The target is a bacterial DUF2750 domain-containing protein.

Its sequence: MQVSPVYKPISKDLFLKVGLFKSMMYCGVLWGLYKDGWAMSRHQDDPIFPFWLSAAHAERYVKAYWPNYTVRKIDPKDFNNALLPTLQRLNVIPALYTAKGLKVKLTALQMSQFFFSSQTLHFI

The starting nanobody, numbered sequentially along the chain: QVQLVESGGGLVQPGGSLRLSCAASGIFGYRYEMGWYRQAPGKQRELVARSLADGTLEYADSVKGRFTISRDNDKSTVYLQMNSLKPEDTAVYYCNIEYVDSRLGRLKDSWGQGTQVTVSS

Computed backbone of the complex, before any changes:
């Protein structure tokens, strides 16, 4: 039996995004933007930590919007075990970007629960 | 710009005590976490103790029960009380602060220059 935390109902859209990206986030490589610290932005007044699943997509974004930042690897284990807890304590929202822009915006706790948990969430 | 000033290191005999302090300036209005790391010659820098933003205190297993981290929020200062010191505690001790710099739009940390602690056998 999968044990789920108490949470609001997940939209169909979010459920599909988790299905689409979970293996890439869990097993792949993540990318952030770096210049004497990790780039942050704002979305709807929230301080966000943007990250990518593709170095090429991150590089196109940096050329367009963030001159002089470099694209830097983030190990998924470091992301989940160190960065997400720090983002949660500092009230920063992780945000996954794709070529089409912001795709997933969740609290650091939700990001860890949905994409890095050893337990599969149950929809019923 | 956040700046850190460390003090309190020195030479002490085994079983002795020292108190380190680290004062942060330029941190107005930021949420932050502060702590102490140490680096012995030829070794990697390691966590000693941290004071987290949620009030939780973290300690390396090797110092639990002997070291105590505390924080004076009014002075933006963190302290490390080191009791029952051992030769293996000999290292340069570095203060660290991790914070959101909203003016630059960055998640950053800053390090002090370090203070030497030497426990002579």
């Amino acid at each position: 039996m999968q044990v789920s935390p108490v949470y609001k109902p997940i939209s169909k859209d979010l459920f599909l995004k988790v299905g689409l990206f979970k293996s890439m986030m869990y097993c792949g490589v993540l990318w952030g933007l770096y210049k004497d610290g990790w780039a942050m932005s704002r979305h709807q007044d929230d301080p966000i930590f943007p990250f990518w699943l593709s170095a090429a997509h991150a590089e196109r974004y940096v050329k367009a919007y963030w001159p002089n930042y470099t694209v830097r690897k983030i190990d998924p284990k470091d992301f989940n075990n160190a960065l997400l807890p720090t983002l949660q304590r500092l009230n920063v929202i992780p945000a996954l970007y794709t070529a089409k822009g912001l795709k997933v915006k969740l609290t650091a706790l939700q990001m860890s629960q949905f994409f890095f948990s050893s337990q599969t969430l149950h929809f019923i | 710009q956040v700046q850190l000033v460390e003090s309190g290191g020195g030479l002490v005999q085994p079983g002795g005590s020292l108190r380190l302090s680290c004062a942060a300036s330029g941190i107005f209005g930021y949420r932050y976490e502060m702590g102490w790391y140490r680096q012995a010659p030829g070794k990697q820098r390691e966590l000693v103790a941290r004071s987290l933003a949620d009030g939780t205190l973290e300690y390396a297993d090797s110092v639990k029960g002997r070291f105590t981290i505390s924080r004076d929020n009014d002075k933006s200062t963190v302290y490390l009380q080191m009791n029952s010191l051992k030769p293996e505690d000999t290292a340069v001790y570095y203060c660290n602060i991790e914070y959101v710099d909203s003016r630059l739009g960055r998640l950053k940390d800053s390090w002090g220059q370090g203070t030497q602690v030497t426990v002579s056998s």

All structures here are computed, and every change in binding reflects a model's assessment of the interface, not a measurement.

We begin with isoleucine in place of the binder's Gly105, in CDR3. This mutant versus the starting design, our template: the mutant is predicted to bind far more weakly. Gly105 makes a backbone-to-backbone hydrogen bond with the target's Met40. With isoleucine, the model cannot place the binder reliably, so we have no new contacts to explain the loss.

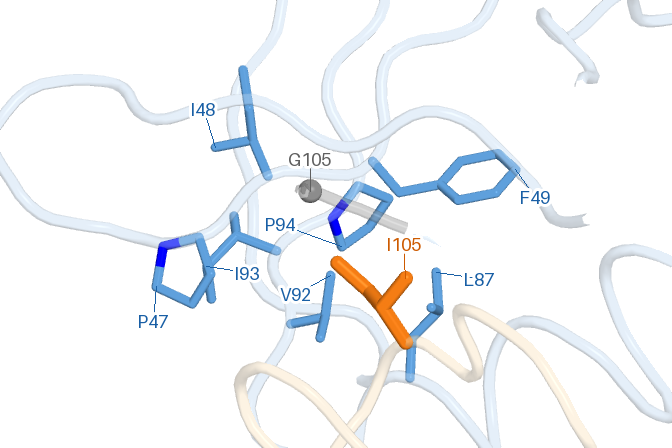
Isoleucine in place of Gly105, laid onto the earlier pose near target Phe49, Leu87 and Val92, with the old side chain gray, the new one orange and target residues blue. Here and below, any dashes link polar atoms that lie close in one sampled model; the text goes by what most predictions agree on, which may be fewer bonds.

Next is threonine in place of Leu52, in CDR2, and what happens to predicted binding is that it goes down. Leu52 rests against Arg89, on a target helix. Threonine may lose that contact, but the pose is too uncertain to tell.

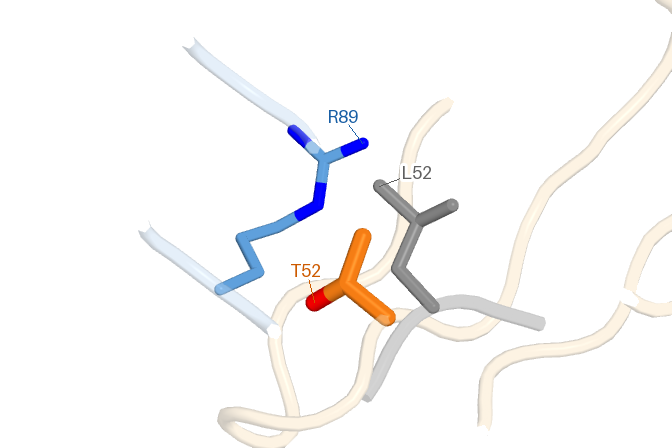
Threonine in place of Leu52, with target Arg89.

When threonine in place of Leu52 and glutamate in place of Gly105 are introduced together, predicted binding is greatly weakened. The original residues touch the target's Arg89 and Met40, and the mutant has no dependable pose. The drop exceeds that with threonine alone, suggesting that glutamate adds a cost of its own.

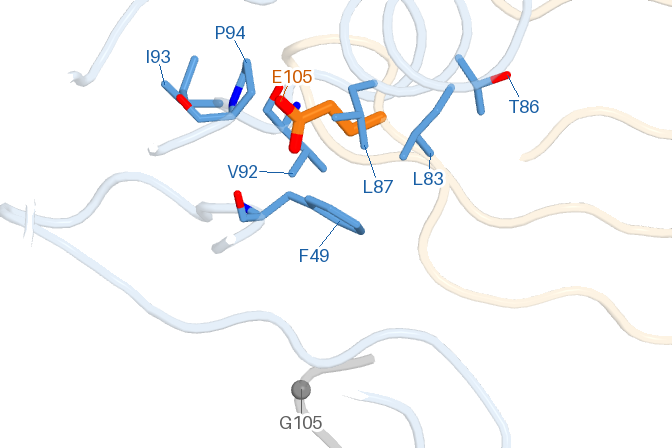
Glutamate in place of Gly105, laid onto the earlier pose near target Phe49, Leu87 and Val92.

Alanine in place of Arg31, in CDR1, is worth a look, because it severely impairs predicted binding. Arg31 hydrogen-bonds to the backbone of the target's Arg89 and lies against Leu90. Alanine has neither the reach nor the donor groups for this, which may be why the model no longer settles on a pose.

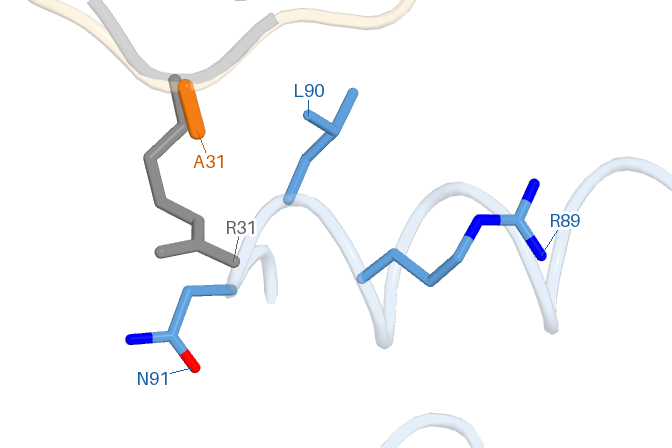
Alanine in place of Arg31, with target Arg89, Leu90 and Asn91.

Now take lysine in place of Glu98 with leucine in place of Gly105, both in CDR3. This mutant versus the template: it is predicted to bind far more tightly. Glu98 only grazes the target's Thr86, whereas lysine packs against it. Leu105 keeps the backbone bond to the target's Met40 and adds side-chain packing there, a natural pairing of nonpolar groups. The binder's Arg50 also settles against target Arg89. We cannot divide the credit between the edits, but both go into the template.

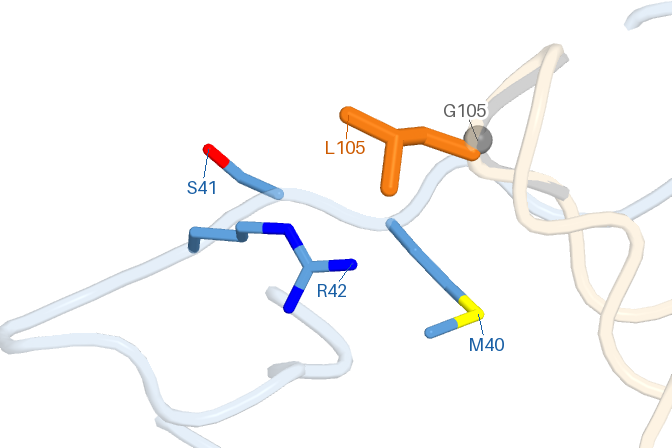
Leucine in place of Gly105, with target Met40, Ser41 and Arg42.

With methionine in place of Leu104, in CDR3, predicted binding goes down. Either side chain merely brushes the target's Tyr69, so the contacts don't explain the difference. Leucine stays.

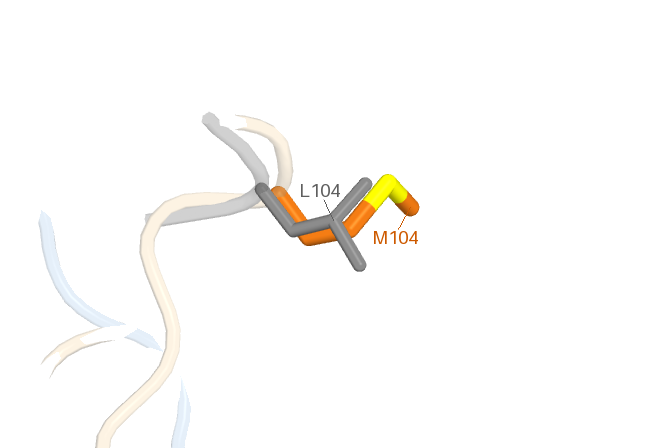
Methionine in place of Leu104, with no target residue close enough to draw.

When phenylalanine is introduced in place of Asp109, in CDR3, predicted binding is improved. Aspartate has no lasting contact with the target, while the ring packs against its Thr86. Trading a charge for nonpolar surface plausibly suits this helix, even though the binder's Leu107 gives up its packing on target Trp38. Phe109 joins the template.

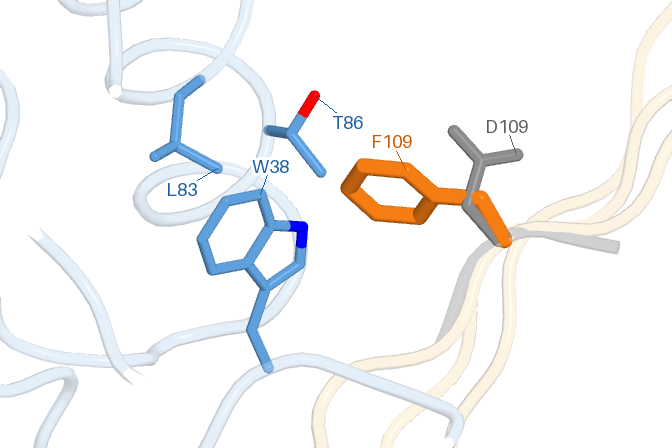
Phenylalanine in place of Asp109, with target Trp38, Leu83 and Thr86.

Phenylalanine in place of Leu107, also in CDR3, deserves a look, because it sharply impairs predicted binding. Leu107 makes a backbone hydrogen bond with the target's Trp38 and packs against Met40 and Phe49. The ring keeps the bond and the Met40 contact, and reaches Trp38, Leu83, Thr86, Leu87 and Leu90. But it loses Phe49, and the binder's Phe109 comes off Thr86. Touching more residues evidently need not mean fitting better.

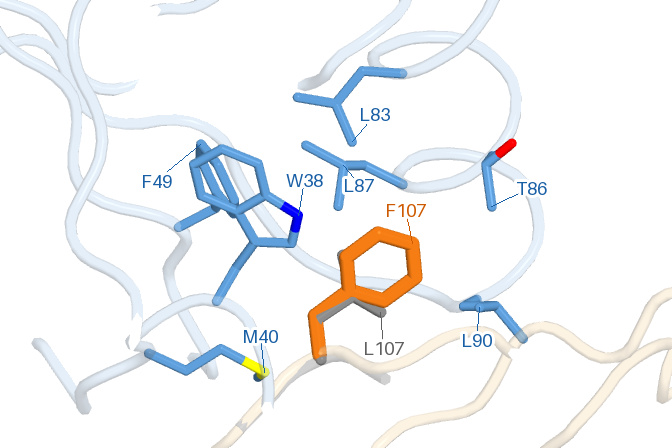
Phenylalanine in place of Leu107, among target Trp38, Met40, Phe49 and Leu87.

Then tyrosine in place of Leu107, versus the template: the mutant is expected to bind far more weakly. The backbone bond survives, and the ring again spreads over the target's Trp38, Met40 and helix while missing Phe49. The binder's Leu105 picks up target Ser41, but Phe109 again leaves Thr86. An aromatic ring seems to be the wrong shape for this hydrophobic spot.

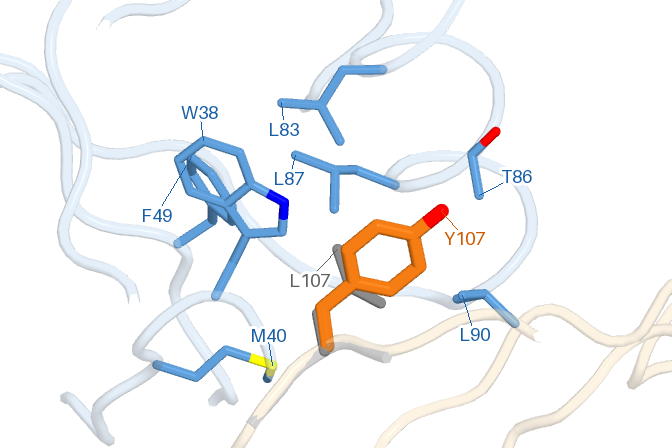
Tyrosine in place of Leu107, among target Trp38, Met40, Phe49 and Leu90.

What happens with valine in place of Leu107 is that predicted binding drops, though less than with the rings. Valine holds on to the backbone bond and the target's Met40 but falls short of Phe49. Elsewhere, the binder's Arg106 gains target Trp38, and Arg50 slips off target Arg89. All three replacements lose Phe49, so leucine's advantage may be that it reaches this residue without excess bulk.

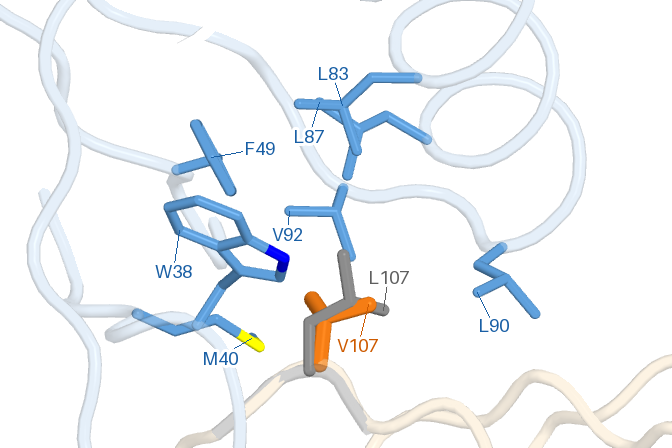
Valine in place of Leu107, with target Trp38, Met40 and Phe49.

When aspartate goes in place of Leu52, predicted binding is improved. Like leucine, it packs against the target's Arg89. No salt bridge appears, but a negative charge, which threonine lacks, probably suits that arginine, especially with the binder's positive Arg50 nearby. The gain comes despite Phe109 loosening from target Thr86. We carry Asp52 forward.

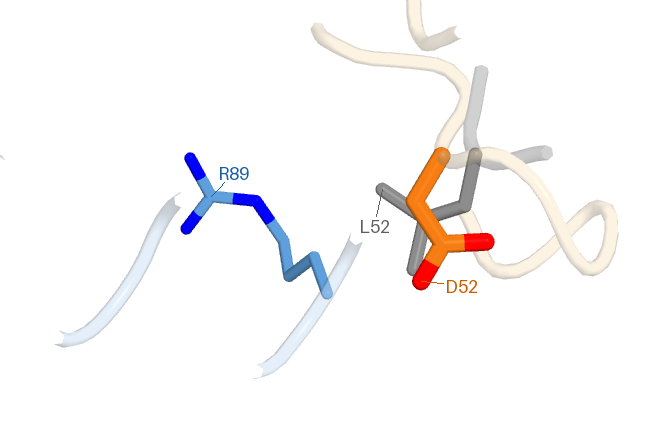
Aspartate in place of Leu52, with target Arg89.

Glutamine in place of Glu33, in CDR1, merits a look, because it badly impairs predicted binding. Glu33 forms a salt bridge with the target's Arg89, while glutamine, similar in size but neutral, only skims Thr86, Arg89 and Leu90. The binder's Asp52 takes up a salt bridge with Arg89, and Arg31 loses its packing on target Asn91. Apparently a bridge from position 52 cannot stand in for the one from position 33.

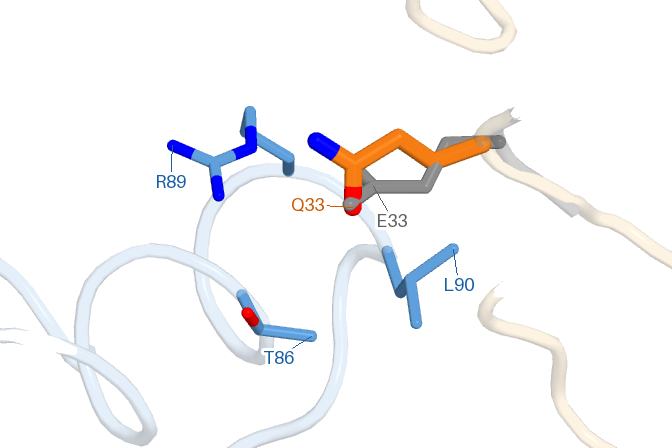
Glutamine in place of Glu33, with target Thr86, Arg89 and Leu90.

We return to tyrosine in place of Leu107, now with Asp52 present. Against this template, the mutant is predicted to bind far more weakly. Where leucine bonds to the target's Trp38 and packs on Met40 and Phe49, tyrosine now yields no trustworthy pose. The improvement in CDR2 does not make the ring tolerable.

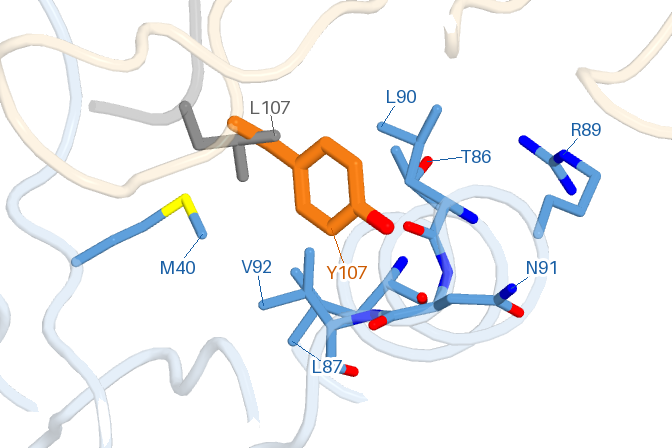
Tyrosine in place of Leu107, laid onto the earlier pose near target Met40, Leu87 and Leu90.

With methionine in place of Arg106, in CDR3, predicted binding stays about where it is. Arginine hydrogen-bonds to the target's Tyr69 and the backbone of Lys35, and packs on Lys35 and Gly37, but it also brings a positive charge close to that lysine. Methionine simply packs on Lys35 and Tyr69, and the binder's Lys108 loses its salt bridge with target Asp36. Relief from repulsion may offset the lost polar bonds. The template keeps arginine.

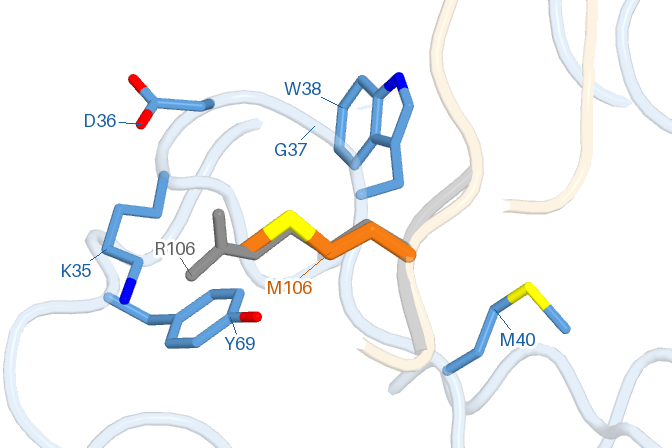
Methionine in place of Arg106, with target Lys35, Asp36, Gly37 and Tyr69.

When tyrosine is put in place of Val100, in CDR3, predicted binding is greatly weakened. Valine touches both Met40 and Leu90 of the target, whereas tyrosine keeps only Met40. The large ring with its polar tip probably fits this nonpolar patch poorly.

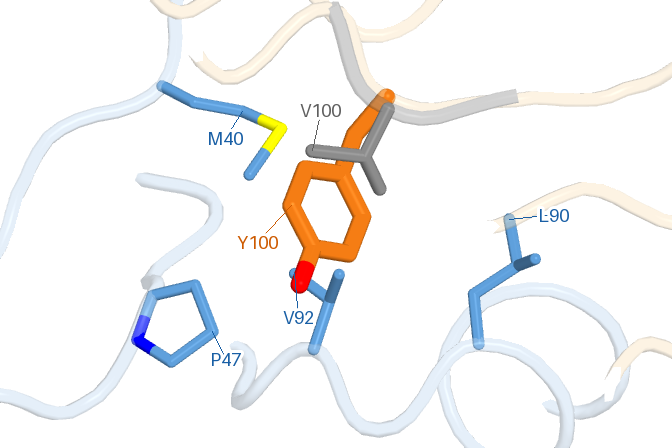
Tyrosine in place of Val100, with target Met40, Pro47, Leu90 and Val92.

Isoleucine in place of Val100 is worth a look, because it leaves predicted binding essentially unchanged. It keeps the target's Met40 and trades Leu90 for Val92. So the Leu90 contact itself seems replaceable, provided the side chain stays compact and aliphatic. Valine remains in the template.

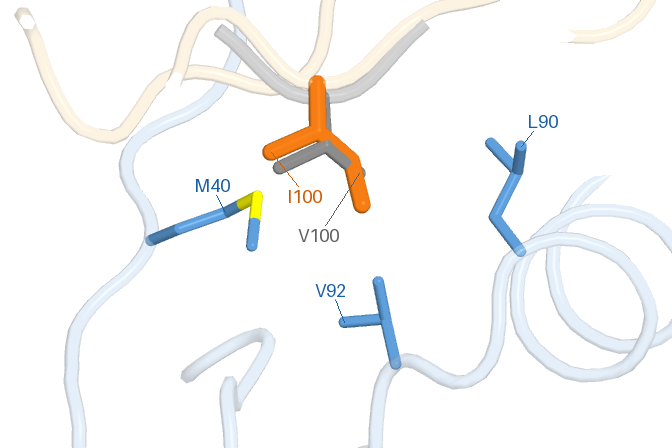
Isoleucine in place of Val100, with target Met40, Leu90 and Val92.

Now threonine in place of Phe28, in CDR1, together with proline in place of Phe109, versus the template: the mutant is predicted to bind far more weakly. Phe28 has no stable target contact, and Phe109 by now only brushes the target's Trp38, Leu83 and Thr86. The mutant's pose is unresolved. Proline could distort CDR3, or Phe28 could be supporting CDR1, and we cannot separate the two.

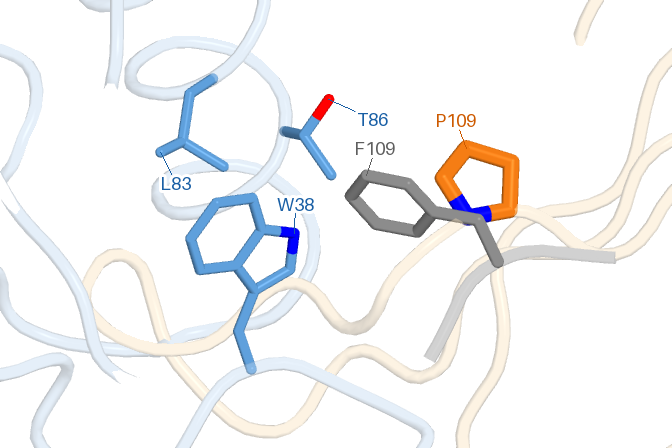
Proline in place of Phe109, laid onto the earlier pose near target Trp38, Leu83 and Thr86.

What happens with tryptophan in place of Glu33 is that predicted binding falls steeply. The ring packs against the target's Arg89, but the salt bridge is gone, and the binder's Arg50 loses its packing there too. Taken with glutamine, this points to the negative charge as what matters at position 33.

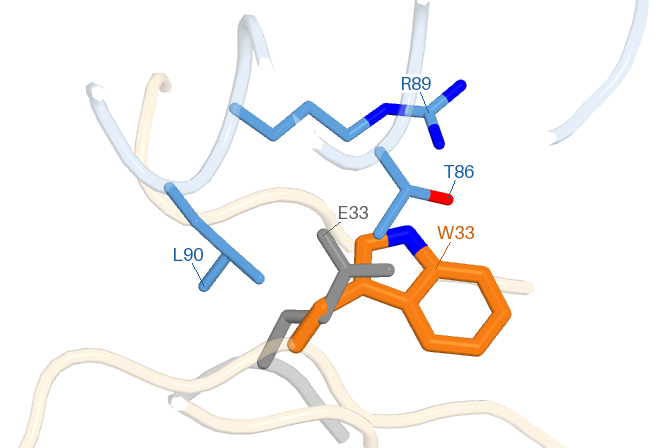
Tryptophan in place of Glu33, with target Thr86, Arg89 and Leu90.

The best design overall, then, carries Asp52, Lys98, Leu105 and Phe109. Its interface is modelled with confidence, and it is predicted to bind far better than the starting nanobody.

Its sequence: QVQLVESGGGLVQPGGSLRLSCAASGIFGYRYEMGWYRQAPGKQRELVARSDADGTLEYADSVKGRFTISRDNDKSTVYLQMNSLKPEDTAVYYCNIKYVDSRLLRLKFSWGQGTQVTVSS

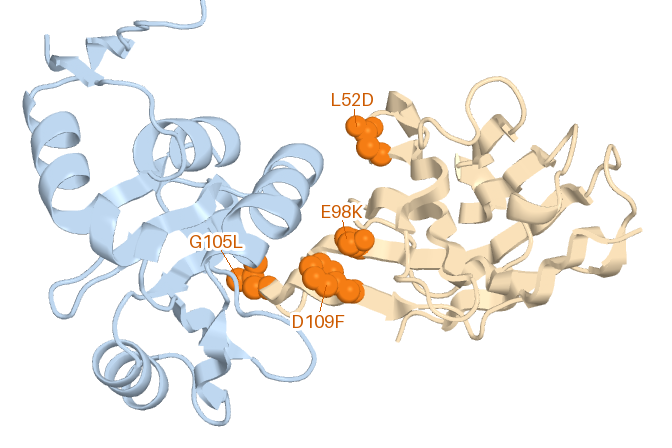
The final complex, with the target pale blue, the binder pale orange and the side chains that differ from the start as orange spheres.

So what does this target want from a binder? Around its Arg89, the predictions favor negative charge: glutamate at binder position 33 for the salt bridge, and aspartate at 52 beside it. They also favor keeping the binder's Arg31, which hydrogen-bonds to the target's backbone at Arg89 and Leu90.

Along the target's Trp38 and Met40, they favor backbone hydrogen bonds from CDR3, backed by aliphatic side chains of the right size. That means leucine at binder position 107, reaching target Phe49, and valine or isoleucine at 100. Leucine at 105 and lysine at 98 are favored as a pair, phenylalanine beats aspartate at 109, and leucine beats methionine at 104. Position 106 accepts arginine or methionine.

The predictions argue against aromatic rings at binder positions 100 and 107, shortening 31 or 107, and removing the charge at 33. They also disfavor threonine at 52, isoleucine and probably glutamate at 105, and the combination of threonine at 28 with proline at 109.